# Fitting a minibinder to a MarR family regulator

The target is a bacterial transcriptional regulator of the MarR family. Its site spans a helical surface and neighbouring strands and loops.

Target sequence: MSELSETEIEDKVLHYLSTVDMAKNRVVANAIGVEKALVDKAISRLAVADRIEYLYLGTSYIKLKGKP

Starting binder, 90 residues: DKEKEIKKILKKIKIILKKIEKLLKKLKKNKGDKKLINKLEKLLKETSEALNIIEKYIDDEDDKISDDFYFLRYIYFKASKKFKKIVNSQ

Co-folded model of the target and the binder:
Amino acid sequence: MSELSETEIEDKVLHYLSTVDMAKNRVVANAIGVEKALVDKAISRLAVADRIEYLYLGTSYIKLKGKP
Amino acid sequence: DKEKEIKKILKKIKIILKKIEKLLKKLKKNKGDKKLINKLEKLLKETSEALNIIEKYIDDEDDKISDDFYFLRYIYFKASKKFKKIVNSQ
Repeated sequence: MSELSETEIEDKVLHYLSTVDMAKNRVVANAIGVEKALVDKAISRLAVADRIEYLYLGTSYIKLKGKP
Repeated sequence: DKEKEIKKILKKIKIILKKIEKLLKKLKKNKGDKKLINKLEKLLKETSEALNIIEKYIDDEDDKISDDFYFLRYIYFKASKKFKKIVNSQ
């Protein structure tokens, strides 16, 4: 796996989430081709920055802030 | 070890809940600001409900364990930040 910066991973996450309503972390990781552990951390950083939010529907999902 | 991390973050969330409850009890007894009471009750309700839901569904599937850990960290971060903001506005 190539060494992507934290910002590059975050941008890939945001881009993918713009194409779906919500997703699980594993689905995001598979879609952008980045290790799950790195994606989990990127998602957490984006959530702290108020760019995405977690939803718990029996299991956790994530979505872009401002989506219905 | 994510299971140990989950237990740690659960404990931190429960501590925040106790702090909210203690402040609410004091404010209600002293007939404090109703707007502040409403904000704390909302925060208590939201945080308690999130915790109750996840505790019912915790299992040891690898992805679910790590996803639940990050969800709990998010809940703790939001609850802690909101509580500090409410307290500092007094």

Binder helices 2 and 3 face the site, which includes the target's basic R26 and K36, aromatic Y54 and Y56, and small A47 and V48. Every structure and binding outcome here is computed, and none is measured. Edits always name binder residues, and each design is compared with the current lead, initially the starting binder.

## Around the target's Y56

The first design combines I13->T, I54->V, Y57->N and S89->A. Binder I54 rests on the target's Y56, Y57 covers Y56 and G58, and I13 and S89 make no lasting contact. Could you check whether this gives the target a stronger partner?

Yes, a far stronger one is predicted, and it becomes the current lead. V54 still meets Y56, N57 keeps only G58, and binder S66 shifts its hydrogen bond from the target's K36 to D40. Less bulk near Y56 may help, though no edit can be credited alone.

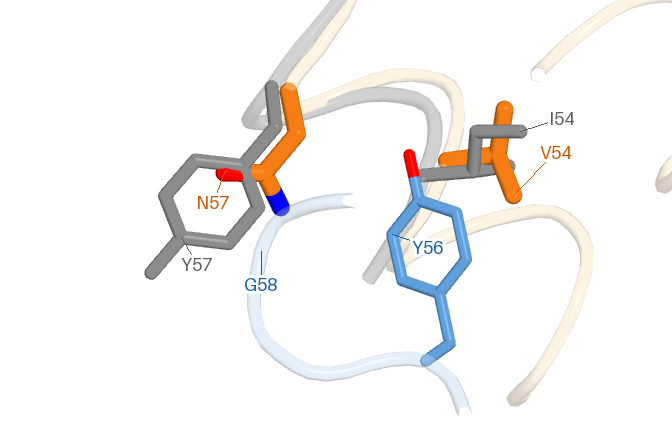
Y57->N and I54->V beside Y56 and G58, with old side chains gray, new ones orange and target residues blue. The close-ups each come from a single predicted structure, whose polar contacts are dashed; the discussion ignores those that don't recur across predictions.

Binder K64 hydrogen-bonds to the target's Y56 and leans against T59. True or false: would K64->Q favor binding?

False; predicted binding falls sharply, and the binder cannot be placed reliably. Glutamine can still hydrogen-bond, so lysine's reach or charge probably matters.

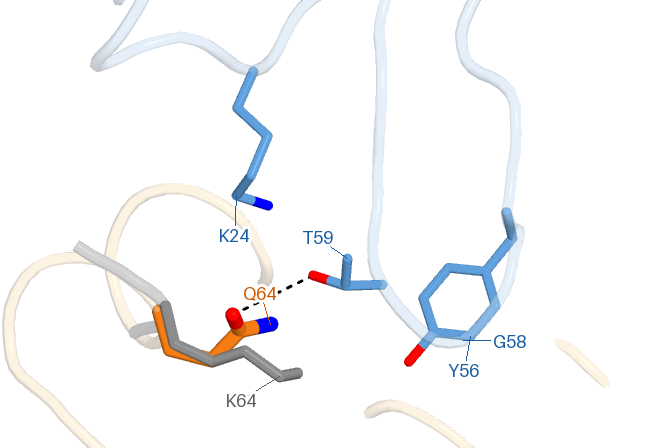
K64->Q with the target's K24, Y56, G58 and T59.

Next come K64->Y, D68->Q, F71->Y and F77->L. Binder K64 and D68 hydrogen-bond to the target's Y56, F71 lies against Y54 and Y56, and F77 against V48. Is this set affinity-enhancing, affinity-reducing or neutral?

It is predicted to reduce affinity greatly. Y64 preserves lysine's contacts and Y71 adds the target's S60, but Q68 loses the hydrogen bond and L77 only grazes V48. That lost bond is one plausible cause.

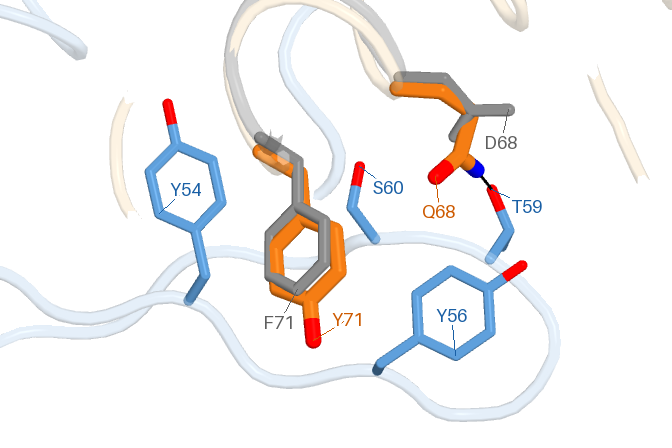
F71->Y and D68->Q with the target's Y54, Y56, T59 and S60.

## Along the binding face

Consider I53->L, D67->N, R73->L and Y74->S. Binder I53 touches the target's Y56, D67 pairs with K24 and K36, R73 hydrogen-bonds to S44, and Y74 covers A47 and Y54. Is the combination worth it?

Probably not; binding is predicted to drop steeply, with no dependable pose. Two charges and an aromatic ring go at once, so the blame cannot be assigned.

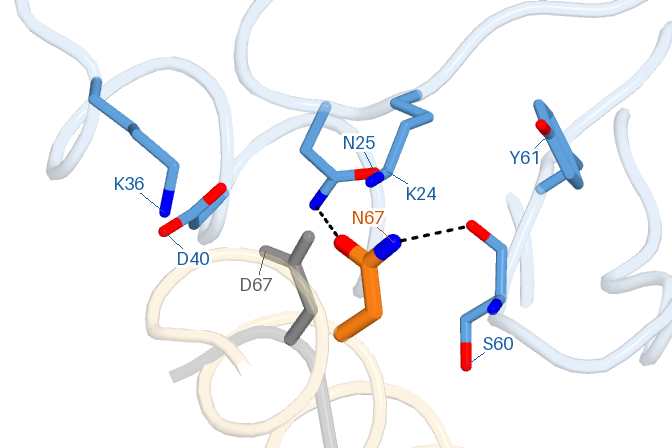
D67->N with the target's K24, N25, K36 and D40.

Now take V54->T, K64->D, F71->Y and F77->M. Binder V54, K64 and F71 all contact the target's Y56, while F77 meets V48. Is this variant a stronger binder?

No, it is predicted to be much weaker, and its position is uncertain. Reversing the charge at 64 is a suspect, given the glutamine result.

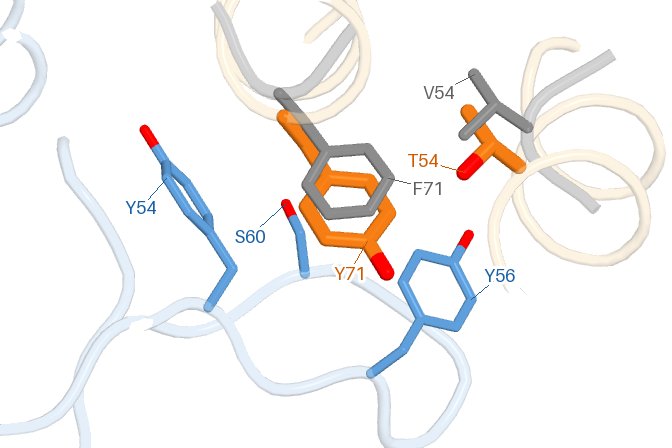
F71->Y and V54->T with the target's Y54, Y56 and S60.

Binder D63 forms salt bridges with the target's R26 and K36, and D67 with K24 and K36, while F71 meets the tyrosines and F77 meets V48. Do D63->E, D67->E, F71->M and F77->P make a stronger partner?

No, a far weaker one is expected, without a trustworthy pose. The acids keep their charge but lengthen, a ring is lost at 71, and proline may disrupt helix 3.

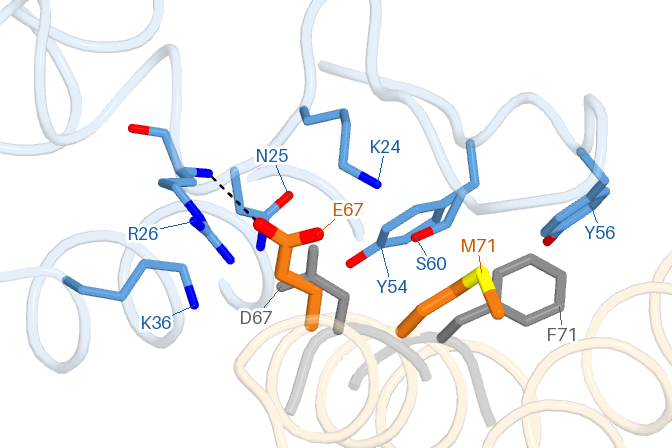
D67->E and F71->M with the target's K24, K36, Y54 and Y56.

## Facing the target's strands

Binder I53 sits against the target's Y56, and I65 has no regular target contact. True or false: would I53->G with I65->L favor binding?

True, the prediction improves, and this becomes the current lead. G53 only brushes Y56, and L65 stays off the target. Removing the side chain may give Y56 room, although L65 could contribute.

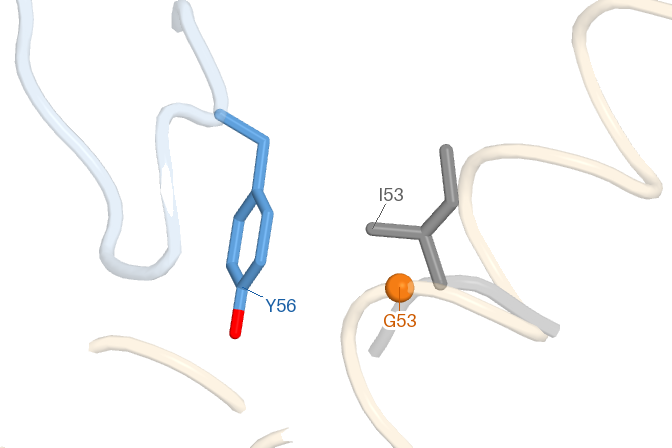
I53->G beside the target's Y56.

The edits V54->F, K64->L, D68->M and F71->M replace four neighbours of the target's Y56, including its hydrogen-bond partners K64 and D68. Do they enhance affinity, reduce it or leave it alone?

They greatly reduce predicted affinity, and no convincing pose emerges. A wholly nonpolar pocket probably suits tyrosine poorly, since its polar groups need partners.

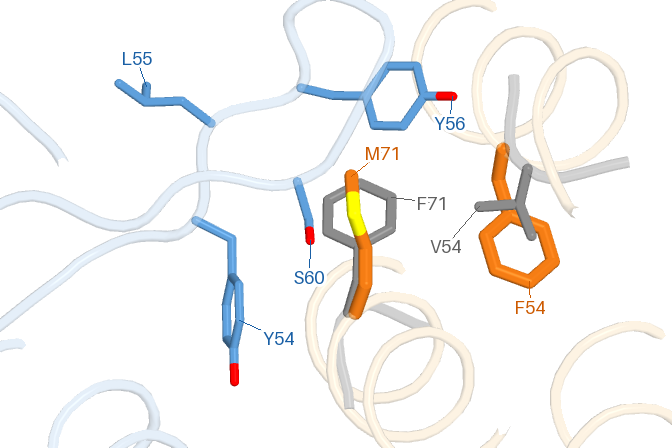
F71->M and V54->F with the target's Y54, L55, Y56 and S60.

Binder D68 hydrogen-bonds to the target's Y56. Is D68->I alone worth making?

Probably not; a large loss of binding is predicted. I68 makes no lasting contact, and binder K64 and N57 also lose their hold, despite new contacts from Y70 and Y74. The aspartate appears to help organise this whole corner.

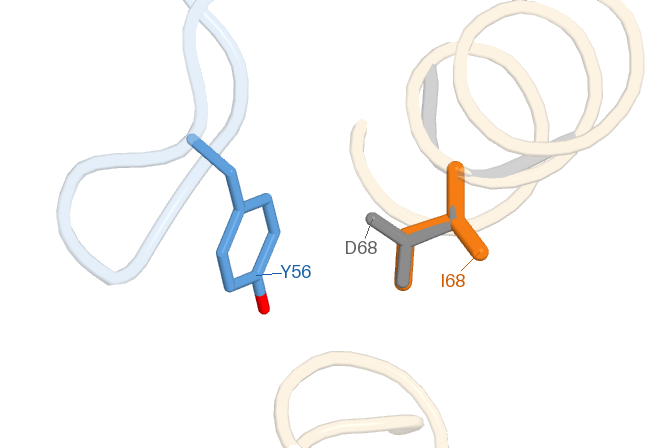
D68->I beside the target's Y56.

## The charged stretch of helix 3

Binder D63 bridges the target's R26 and K36. Is the D63->Q variant a stronger binder?

No, it is modelled as far weaker and cannot be positioned with confidence. A neutral amide forms no salt bridges, which likely explains the loss.

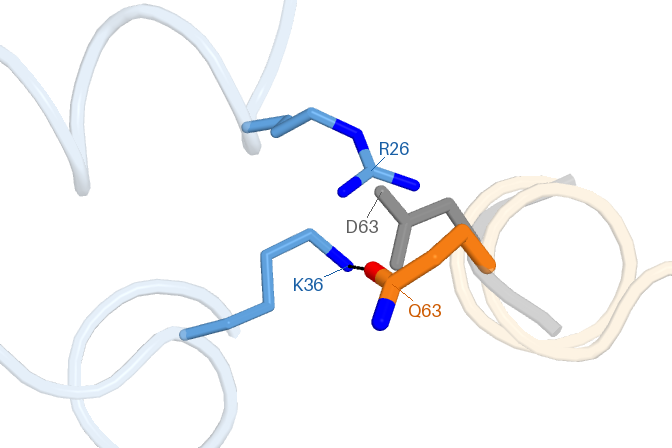
D63->Q with the target's R26 and K36.

D63->L replaces that same bridging acid, while F71->L replaces the ring against the target's Y54, Y56 and S60. Does the target gain a stronger partner?

No, the predicted partner is much weaker, its placement unresolved. Losing the acid could be enough, so leucine at 71 cannot be judged separately.

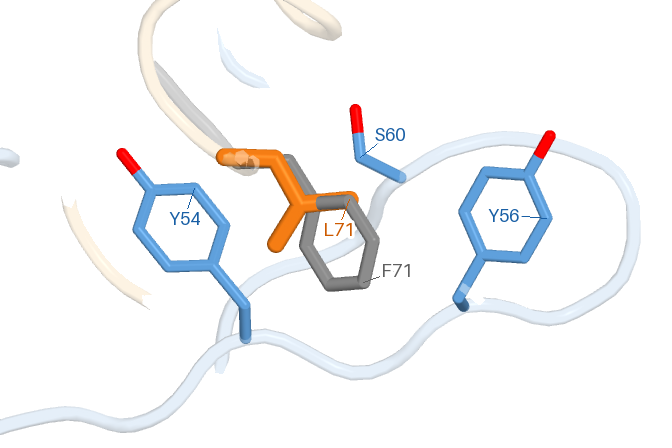
F71->L with the target's Y54, Y56 and S60.

Binder K64 contacts the target's Y56 and T59, and D67 pairs with K24 and K36. True or false: would K64->S with D67->I favor binding?

False; computed binding is far poorer, and the pose is unreliable. Serine is short, and isoleucine offers the target's lysines no countercharge.

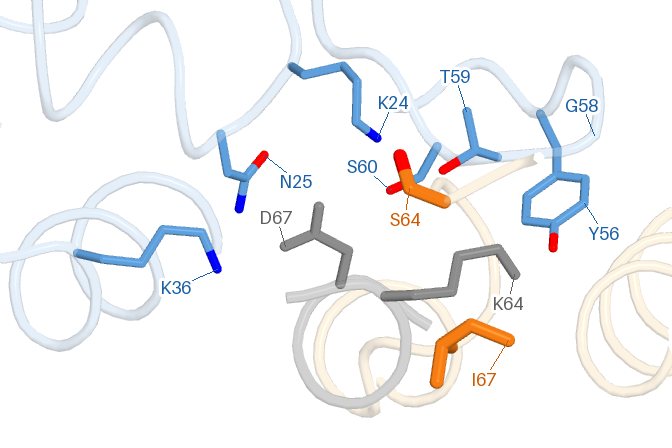
D67->I and K64->S, laid onto the earlier design's pose, with the target's K24, K36, Y56 and T59.

Take K64->S by itself, replacing the lysine against the target's Y56 and T59. Would you call it enhancing, reducing or neutral?

It strongly reduces predicted affinity. S64 has no stable contact, binder D68 loses its bond to Y56, and N57 leaves G58. A new backbone hydrogen bond from binder G53 to Y56 does not compensate, suggesting that K64 and D68 support each other.

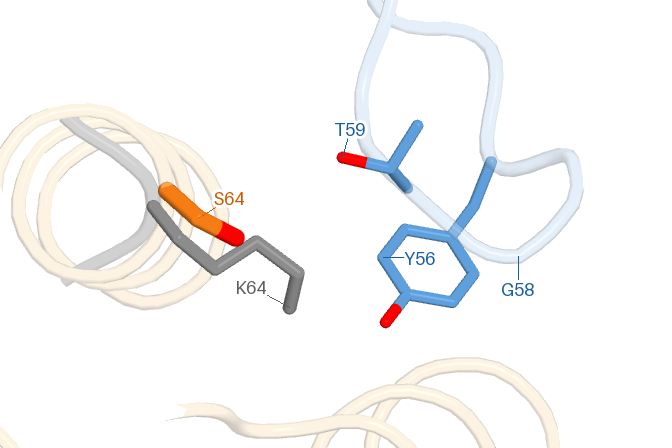
K64->S with the target's Y56, G58 and T59.

## Across the site and its rim

Binder F77 lies against the target's V48. Is F77->I worth it?

Probably, yes. A gain in binding is predicted, and this becomes the current lead. I77 only skims V48, but binder K64 gains a hydrogen bond to the target's G58 backbone, R73 bonds to S44, and D68 settles against Y56. Trimming the ring may let helix 3 seat better. Other replacements here came with additional edits, so they cannot confirm that.

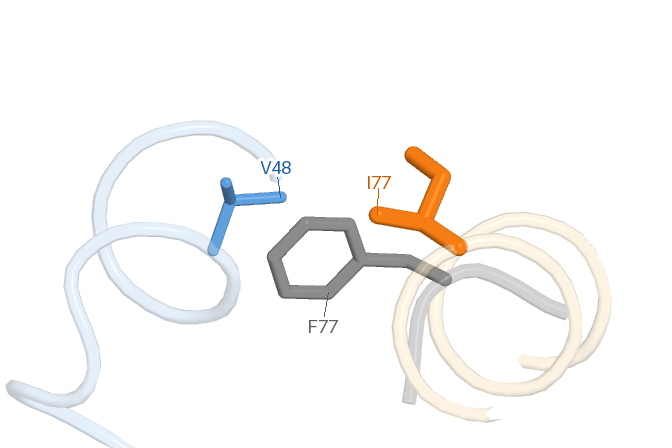
F77->I beside the target's V48.

Binder E46, in helix 2, has no persistent target contact. Is the E46->R variant a stronger binder?

No, it is predicted to be about equivalent, so the current lead stays. R46 also stays off the target, and a new salt bridge between binder K78 and the target's D50 brings no evident benefit.

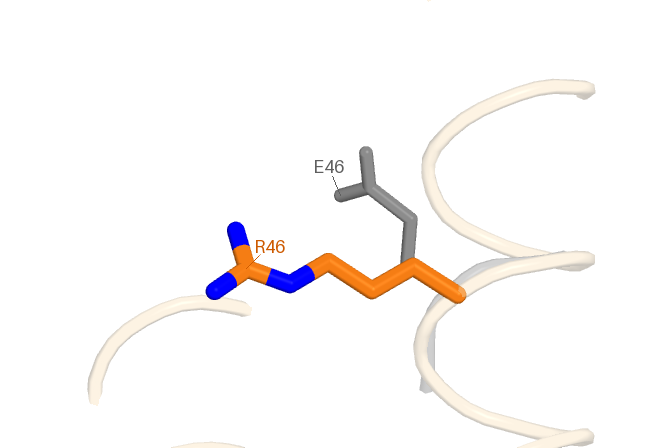
E46->R, with no target residue close enough to be drawn.

Binder D63 pairs with the target's R26 and K36, and I77 lightly touches V48. Could you check whether D63->E with I77->H makes a stronger partner?

The predicted partner is far weaker. E63 touches both basic residues but bridges only to R26. H77 presses against V48, while binder K64 loses its G58 bond and D68 its close fit to Y56. The longer acid or the restored ring could be responsible.

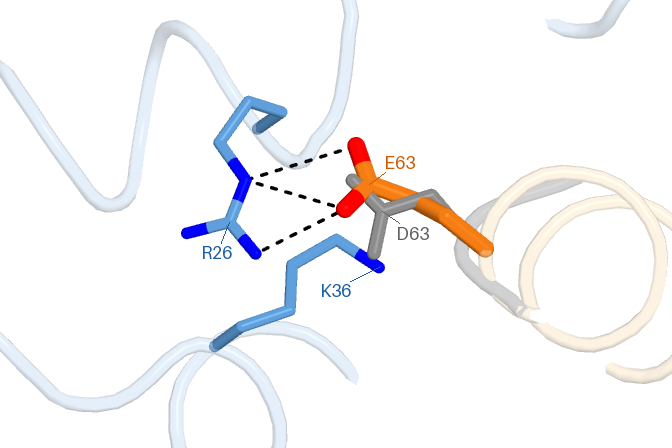
D63->E with the target's R26 and K36.

Binder S66 hydrogen-bonds to the target's D40. True or false: would S66->I favor binding?

False; predicted binding declines. I66 makes only glancing contact with K36 and D40, and these charged neighbours probably prefer a small hydroxyl to a hydrocarbon.

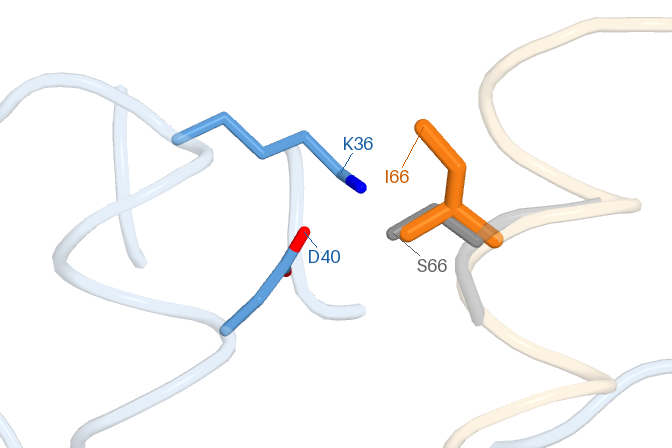
S66->I with the target's K36 and D40.

Binder K81 just reaches the target's V48. Is K81->R enhancing, reducing or neutral?

It reduces predicted affinity. R81 hydrogen-bonds to the V48 backbone, but binder K64 loses its G58 bond and D68 its snug contact with Y56. A tighter grip at this end may unseat the other.

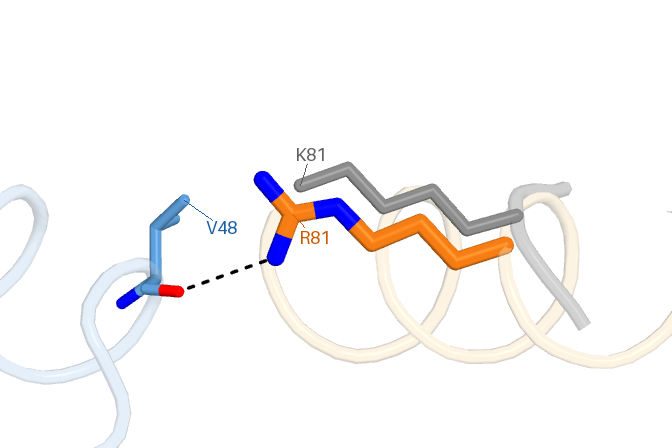
K81->R beside the target's V48.

Binder G53 makes only faint contact with the target's Y56. Is G53->F worth it?

Probably not; binding is predicted to fall. F53 rests on Y56, but binder F71 loses the target's S60. As with the original isoleucine, bulk here may crowd the fit.

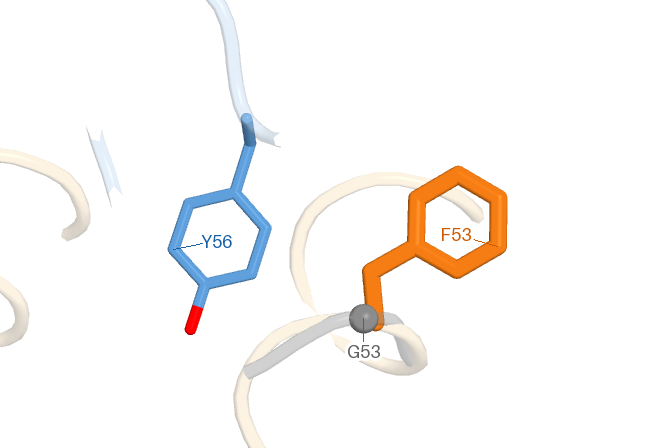
G53->F beside the target's Y56.

## What this target wants

The best design overall carries I13->T, I53->G, I54->V, Y57->N, I65->L, F77->I and S89->A. It has a confidently modelled interface and is predicted to bind far better than the start.

Final sequence: DKEKEIKKILKKTKIILKKIEKLLKKLKKNKGDKKLINKLEKLLKETSEALNGVEKNIDDEDDKLSDDFYFLRYIYIKASKKFKKIVNAQ

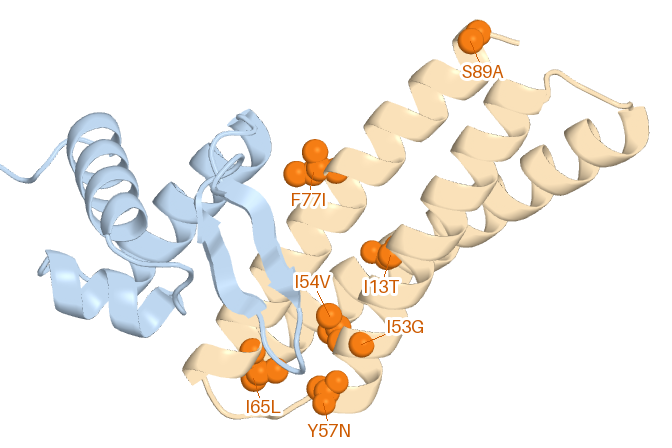
The final complex, with the target pale blue, the binder pale orange and side chains that differ from the start as orange spheres.

The predictions favor a polar core on helix 3. Single edits support lysine at 64 and aspartate at 68 for the target's Y56, aspartate at 63 for R26 and K36, and serine at 66 for D40. Binder D67 pairs with the target's K24 and K36, R73 bonds to S44, and the rings of Y70, F71 and Y74 cover the surface from D40 to Y56. These seem worth keeping, though Y70 is never edited and the others change only in groups.

Around that core, the predictions favor modest side chains: glycine at 53, isoleucine at 77 and, less certainly, valine at 54 and asparagine at 57. They disfavor neutralising the core's charges, replacing its hydrogen-bonding groups with hydrocarbon, and adding bulk at 53 or 81, even when that bulk makes a new contact.